# Minibinder mutations against an SMI1/KNR4 family protein

The target was an SMI1/KNR4 family protein from Streptosporangiaceae.

Target sequence: MLLPISEVGWTRDVDPHLARTWGPPPGSPVPELPDDYVFDYDAPQDQDRFGVGDLLPHTLYVSEKVEGSVYLLNPYIVTSGGEWEAWHFDSSYALGATRFRSFWHLMEDAFRRDPY

Starting binder: MSRYAEFLEVKLRAARIALKELGQPDEETIERLFKREYEELSSRPELTDSEKEEIAEVFDELLRKR

Predicted starting complex, target first:
């Protein structure tokens, strides 16, 4: 389980190398999200049509990064519980992250996998 | 202070950044979401009474300060 970052900021500012390597070119606009956009968090997560990398520089960077793994918050997707979508980004996933309904669901998953 | 409290602080700071730069979520929405999260944490059986009290104090301080 990763530790919280000491100074939170946008991924494009906090870790510009990550954003350039896996995200769109610097200065790329936030992708438009359809009004009826829905993501099935319970289905297997390969690569979604929305493109996790397109939003990467626009996420909030909330944890340390260890071995390419980091926790991010996506303020452009508010889920049915009223929470921001949360990502466990891992560079070993081919251009993707595991998406969670909230940061809390991400934390519960992380605790279950590595409780210490 | 528990690991949960540390992530609540980071999450609140992230919400304040988004509000300042994107204009969303608004202050009322932020308060509602963090109050709901506090209520959910307070009901968790795996937390001790001491840990719940620490989280409550951090939650109160963060919302009153911001």
């Amino acid at each position: 389980m990763l530790l919280p970052i000491s100074e939170v900021g946008w991924t494009r500012d906090v870790d510009p190398h990550l954003a350039r390597t896996w995200g769109p070119p610097p200065g790329s606009p936030v992708p438009e999200l359809p009004d009826d956009y829905v993501f099935d968090y319970d289905a297997p997560q390969d690569q979604d049509r929305f493109g996790v990398g397109d939003l990467l520089p626009h996420t909030l960077y909330v944890s340390e990064k260890v071995e390419g793994s980091v926790y991010l918050l996506n303020p452009y997707i508010v889920t049915s519980g009223g929470e921001w979508e949360a990502w466990h980004f891992d560079s070993s996933y081919a251009l993707g992250a595991t998406r969670f309904r909230s940061f809390w669901h991400l934390m519960e998953d992380a605790f279950r996998r590595d409780p210490y | 202070m528990s690991r949960y409290a540390e992530f609540l602080e980071v999450k609140l700071r992230a919400a304040r950044i988004a509000l300042k730069e994107l204009g969303q979520p608004d202050e009322e929405t932020i308060e509602r979401l963090f109050k709901r999260e506090y209520e959910e944490l307070s009901s968790r059986p795996e937390l001790t009474d001491s840990e719940k009290e620490e989280i409550a104090e951090v939650f109160d301080e963060l919302l009153r300060k911001r």

All structures and effects on binding were computed, not measured.

## The middle and end of binder helix 1

In round 1, A14N+L41Q was expected to hurt relative to the starting binder, the first template. Binder Ala14 had rested against target Leu60, and Leu41, in helix 2, against target Trp104. The variant could not be placed reliably, but polar amides may have suited these hydrophobic partners poorly.

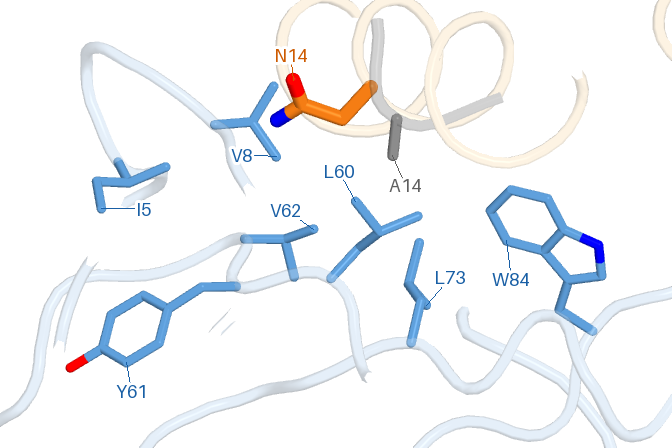
A14N overlaid on the template's pose near target Leu60, Val62 and Trp84, with the old side chain gray, the new one orange and target residues blue. These views use one predicted model apiece and draw its polar contacts as dashes; a bond that most other predictions lack is treated as absent in the text.

Round 2 tried A14R+L22Y, which was expected to hurt badly. Binder Leu22 had nestled among target Trp10, Pro75 and Tyr76. No dependable pose emerged, so crowding there, or a buried charge beside target Leu60, remained only a possible cause.

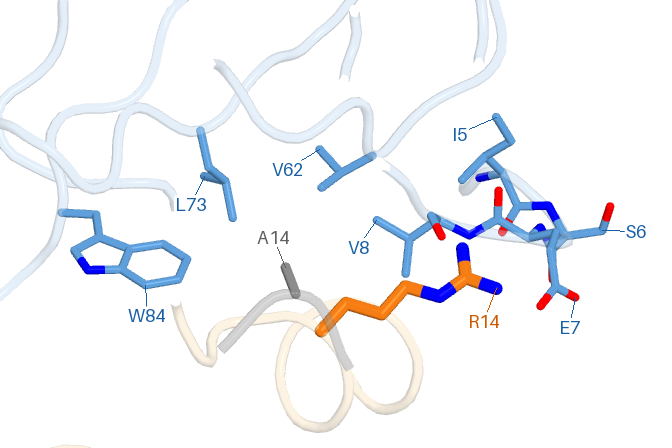
A14R overlaid on the template's pose near target Val8, Val62, Leu73 and Trp84.

A15I+L22M, in round 3, was expected to help greatly and became the template. Both positions kept their partners: Ile15 lay on target Trp84, and Met22 on target Trp10, Pro75 and Tyr76. The larger isoleucine and flexible methionine may have fitted these rings more closely. Further up the helix, binder Arg3 gained target Phe111, while binder Phe7 traded target Leu3, Pro4 and Tyr71 for Trp104.

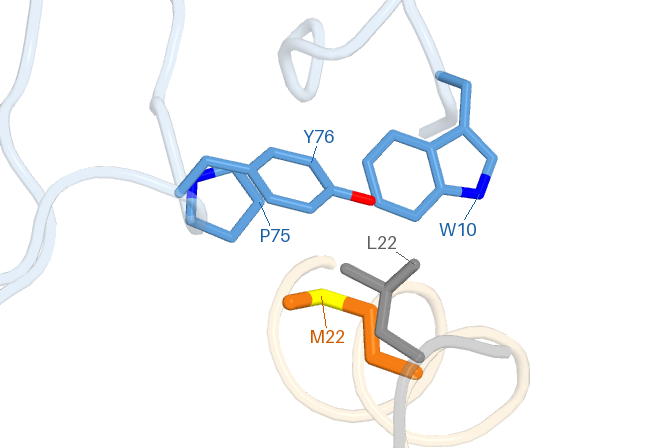
L22M beside target Trp10, Pro75 and Tyr76.

## The length of helix 1 and its flanks

Round 4's R3Q+E37M was expected to hurt severely. Binder Arg3 had lain on target Phe111, and Glu37, in helix 2, had sat near the like charge of target Glu83. Any relief of that repulsion was apparently outweighed, though there was no trustworthy pose to show how.

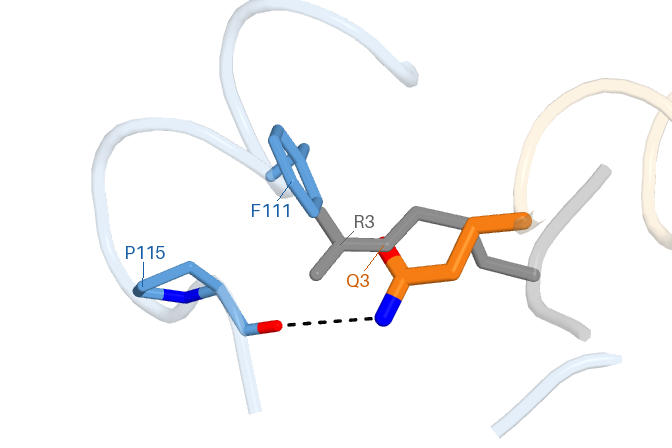
R3Q near target Phe111 and Pro115.

Round 5 combined R3Y+F7L+E21M+R44I and was also expected to hurt greatly. Binder Phe7 had covered target Phe103, Trp104 and Met107, while binder Glu21 had formed a hydrogen bond to target Trp10 and a salt bridge to target Arg12. Both replaced arginines had touched target aromatic rings. Methionine cannot form that salt bridge, but the placement was uncertain and no single mutation could be blamed.

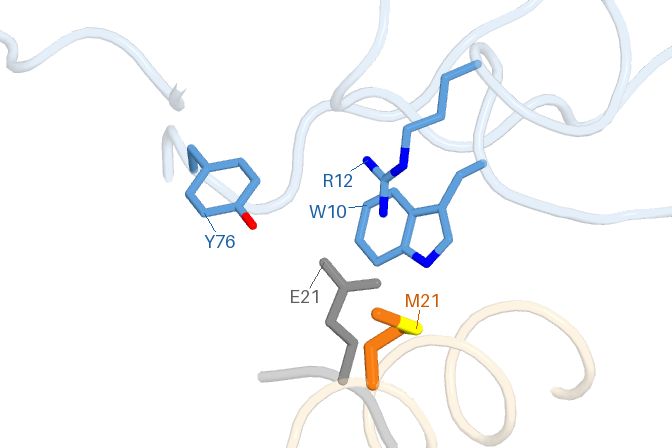
E21M overlaid on the template's pose near target Trp10, Arg12 and Tyr76.

In round 6, R13Y+E21N was expected to hurt substantially. Tyr13 touched target Ile5 and Val8 but lacked the arginine's hydrogen bond to the backbone of target Ser6. The shorter, neutral Asn21 still touched target Trp10 but kept neither of the glutamate's polar bonds, a plausible part of the cost.

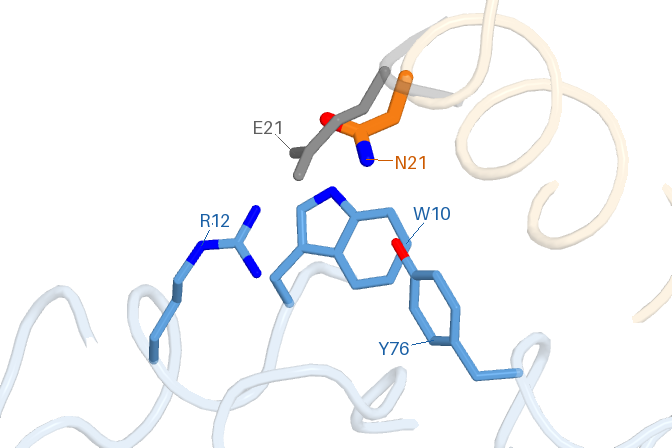
E21N beside target Trp10, Arg12 and Tyr76.

V10Y+R13Q followed in round 7 and was expected to hurt markedly. Binder Val10 had sat among target Leu3, Val8, Val62 and Phe103, with binder Arg13 also on Val8. Tyrosine may have been too large for that hollow, although the variant gave no reliable pose to check.

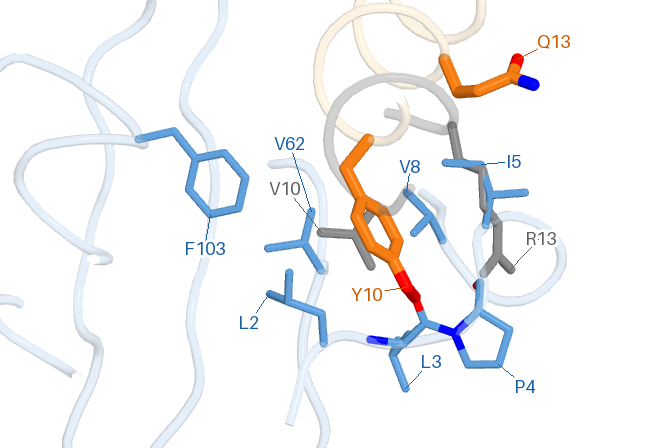
V10Y+R13Q near target Leu3, Val8, Val62 and Phe103.

Round 8 tested E21N+E46F, which was expected to hurt. Asn21 again lost the polar bonds to target Trp10 and Arg12. In the binder's loop, Phe46 removed a negative charge near target Glu108 but only grazed target Trp104. Together with round 6, this suggested that glutamate was useful at position 21, though E21N was never tried alone.

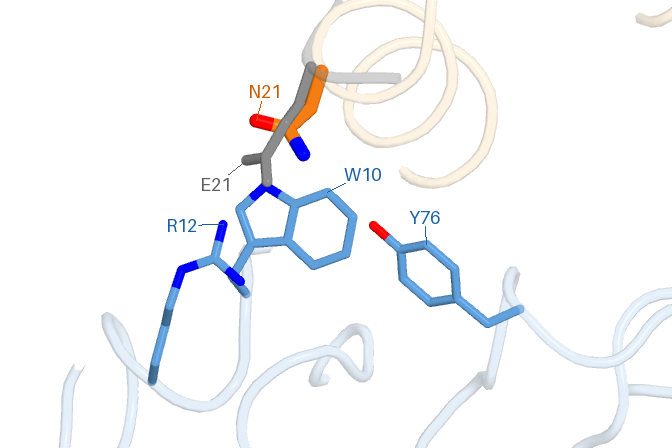
E21N with target Trp10, Arg12 and Tyr76.

The round 9 set, F7W+R13Y+I15V+E40L, was expected to hurt heavily. Binder Trp7 reached target Glu108 but left Phe103, and binder Tyr13 exchanged target Ser6 and Val8 for Ile5. Val15 stayed on target Trp84, and Leu40 met target Glu83. Binder Tyr4 also lost target Trp104 and Met107, so the larger ring at position 7 may have displaced the start of helix 1.

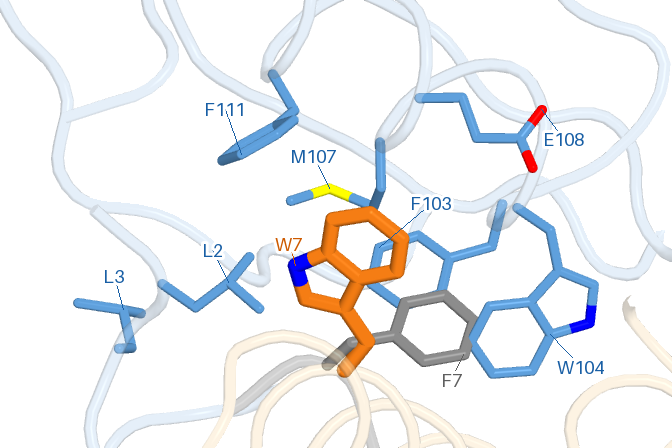
F7W among target Phe103, Trp104, Met107 and Glu108.

In round 10, V10L+I15Y was expected to hurt. Tyr15 kept target Trp84 and added hydrogen bonds to its backbone and to target Glu83. Leu10, however, left the valine's hollow for target Pro4 and Ile5. Losing that enclosed hydrophobic fit may have cost more than the new bonds returned.

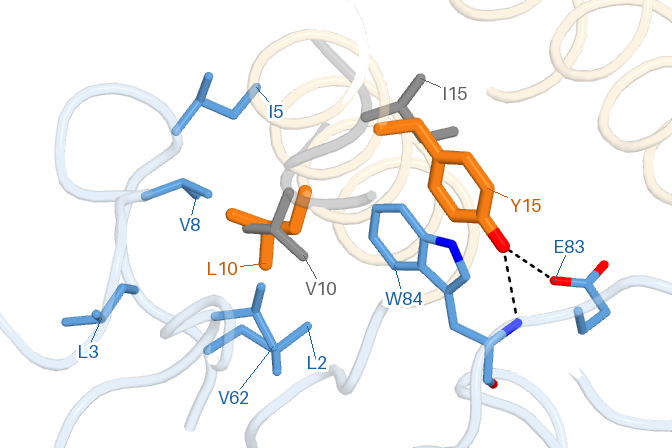
V10L+I15Y near target Ile5, Val8, Val62, Glu83 and Trp84.

Round 11 brought A14V+A18H, expected to hurt by a wide margin. Val14 added target Leu73 and Trp84 to its partners, but His18 lost target Trp10. Binder Ile15 also came off target Trp84, and binder Glu21 lost its hydrogen bond to target Trp10. The small alanines probably let the helix lie close enough for their neighbours to engage.

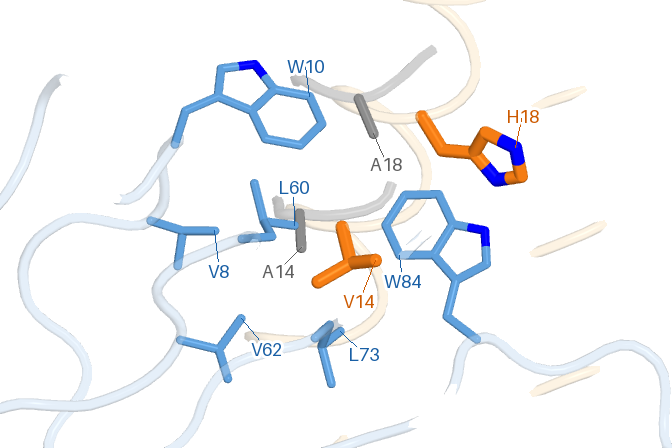
A14V+A18H near target Trp10, Leu60, Leu73 and Trp84.

R13E+M22L, in round 12, was expected to make little difference, and the template stayed. Glu13 lost the bond to target Ser6 but touched target Ile5 and Val8, while Leu22 kept only target Tyr76. Unless the mutations offset each other, neither that bond nor the methionine was essential.

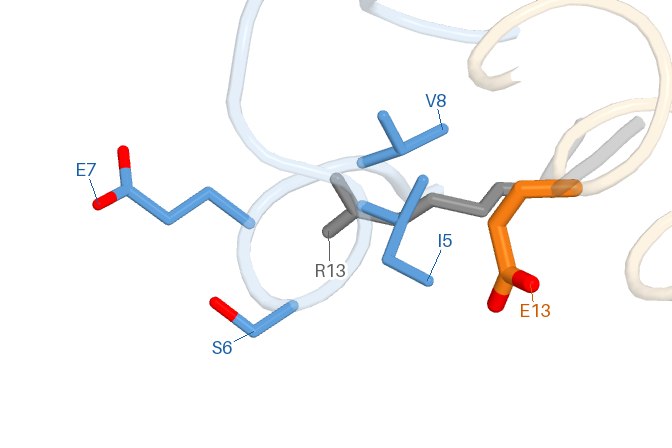
R13E beside target Ile5, Ser6, Glu7 and Val8.

## Binder helix 2 and its neighbouring helices

Round 13 introduced L33Y+F59Y, which was expected to help and was carried forward. Neither position, in helices 2 and 3 respectively, held a lasting target contact before or after, so direct contacts did not explain the result. The effect may have been indirect: binder Arg3 gained target Met1, Tyr116 and a hydrogen bond to the Asp114 backbone, while binder Tyr4 and Phe7 left target Trp104.

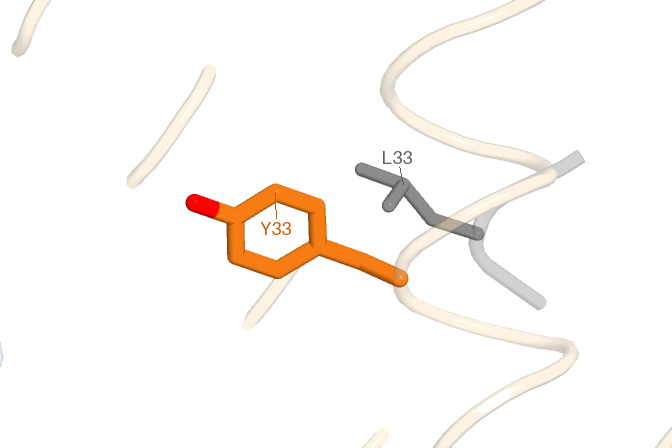
L33Y, with no target residue near enough to draw.

In round 14, E37Q+E40R was expected to hurt sharply. Arg40 left target Trp104 to form a salt bridge with target Glu83 and a hydrogen bond to the backbone of target Gly81. Gln37 lost the glutamate's hydrogen bond to target Trp104 and scarcely reached Glu83. Binder Arg3 also lost target Asp114, and binder Val10 lost target Phe103, suggesting that helix 1 sat less well.

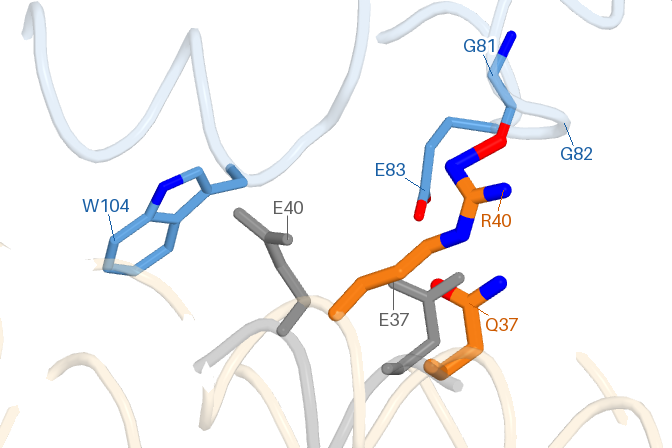
E37Q+E40R near target Gly81, Gly82, Glu83 and Trp104.

Round 15's V10L+A14L was expected to hurt greatly. Binder Val10 had fitted against target Val8, Val62 and Phe103, and Ala14 against target Leu60. No convincing pose was found, but the result matched every earlier enlargement at these positions, pointing to limited room.

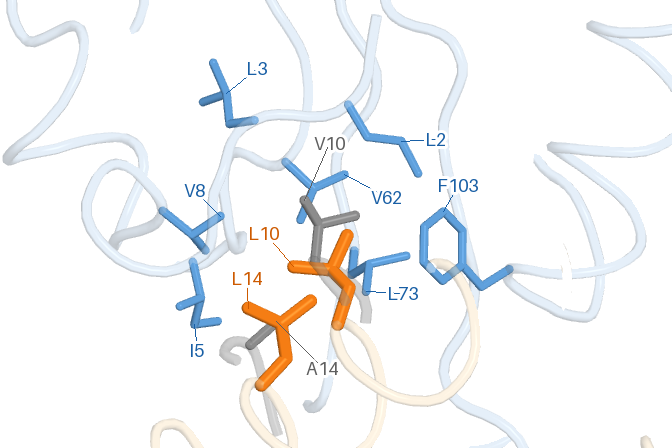
V10L+A14L near target Val8, Val62, Leu73 and Phe103.

K11L+P25D+E37Q+E40R, in round 16, was expected to help and became the template. Leu11 gave up the lysine's salt bridge to target Glu83 and its contact with target Leu73, but stayed on target Phe103 and Trp104. Gln37 now hydrogen-bonded to target Glu83 and Trp104, and Arg40 again engaged target Gly81 and Glu83. Loop position 25 had no stable target contact in either form.

Only K11L+P25D separated this variant from round 14, so that pair reversed the outcome. Plausibly, removing binder Lys11 freed target Glu83 to pair with helix 2 without a competing positive charge, although a contribution from binder Asp25 could not be excluded.

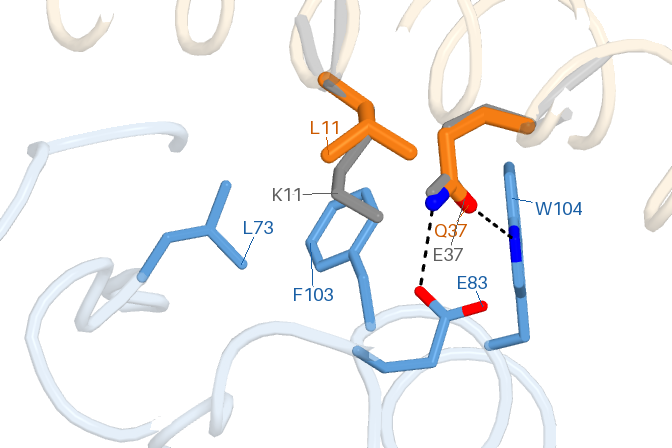
K11L+E37Q among target Leu73, Glu83, Phe103 and Trp104.

## The target helix around Met107

In round 17, F7T+L41R was expected to hurt. Binder Phe7 had spanned target Leu2, Tyr71, Phe103, Met107 and Phe111, whereas the small Thr7 reached only target Phe103, Trp104 and Met107. Arg41 gained a salt bridge to target Glu108 but lost Met107. The new charge pair apparently did not make up for the lost hydrophobic cover.

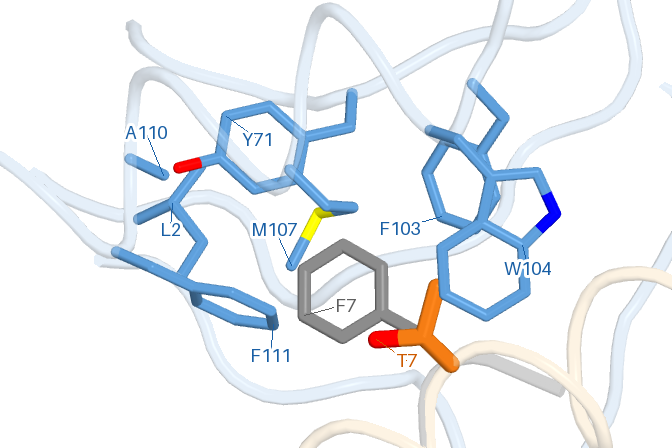
F7T among target Leu2, Tyr71, Phe103, Met107 and Phe111.

Round 18 tried R3L+L41M, likewise expected to hurt. Leu3 touched target Met1, Pro4 and Phe111, but its side chain could not donate the arginine's hydrogen bonds to the backbone of target Asp114 and Tyr116. Met41 kept target Trp104 and lost Met107. Either loss could have mattered.

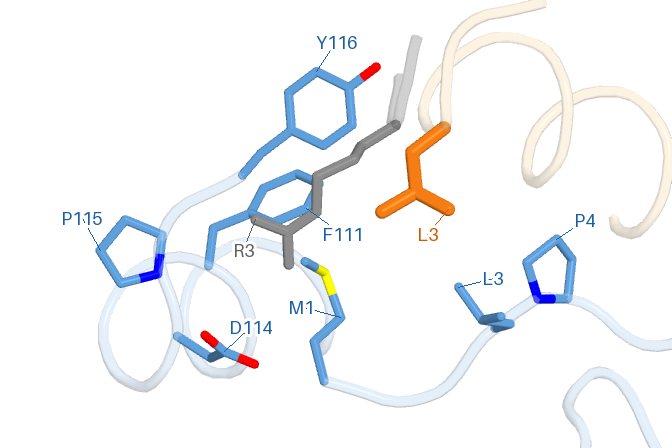
R3L near target Met1, Pro4, Phe111, Asp114 and Tyr116.

Y4D+R44V, in round 19, was expected to hurt severely. Binder Tyr4 had lain across target Met107 and Phe111, whereas Asp4 merely brushed target Trp104 and Met107. Val44 made no lasting contact, giving up target Met107 and the salt bridge to target Glu108. Both replacements were probably too short to cover this helix, and the aspartate also brought a charge to a nonpolar surface.

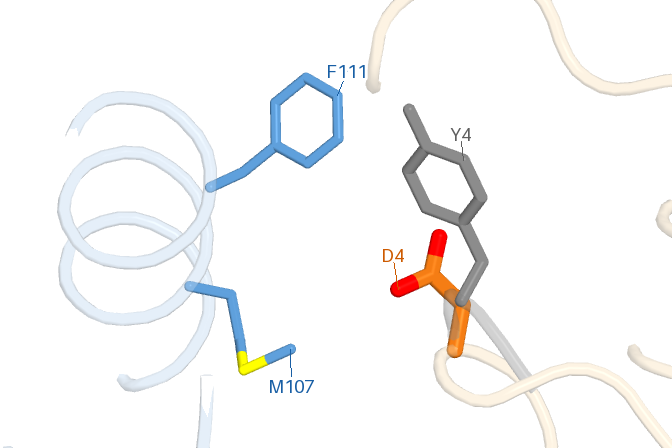
Y4D beside target Met107 and Phe111.

## The whole interface

The best design was the round 16 template, carrying K11L+A15I+L22M+P25D+L33Y+E37Q+E40R+F59Y. It was predicted to be far better than the starting binder, and its interface was modelled with confidence.

Final binder: MSRYAEFLEVLLRAIRIALKEMGQDDEETIERYFKRQYERLSSRPELTDSEKEEIAEVYDELLRKR

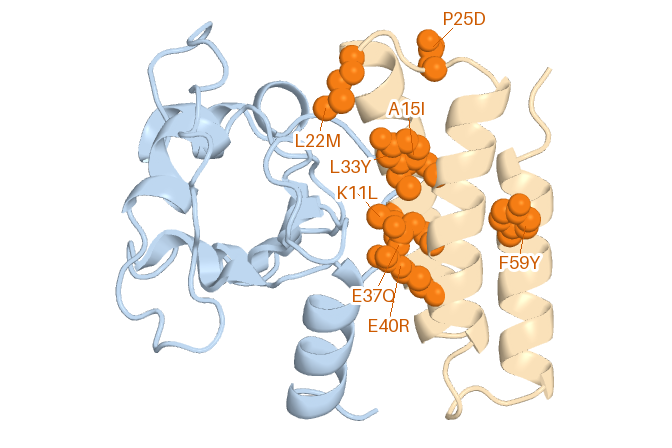
The final complex, with the target pale blue, the binder pale orange and side chains that differ from the start as orange spheres.

The predictions favored a closely fitted hydrophobic face on binder helix 1, although mutations always came in groups and single-position preferences were inferred. Aromatic Tyr4 and Phe7 covered target Met107 and Phe111, and Leu11 met target Phe103 and Trp104. Small binder residues Val10, Ala14 and Ala18 suited the tight centre, while nonpolar Ile15, Ile17 and Met22 covered the surface around target Trp84, Trp10 and Tyr76.

At the edges, they favored long polar side chains on the binder: Arg3 for the target's C-terminal backbone, Glu21 for target Arg12, and Arg44 for target Glu108. Binder Gln37 and Arg40 suited target Glu83, but the pair was favored only alongside K11L+P25D.

The predictions argued against enlarging binder positions 10, 14 or 18, replacing the rings at 4 and 7 or the leucine at 41, removing the charged edge residues at 3, 21 and 44, and adding polar bonds at the expense of hydrophobic fit.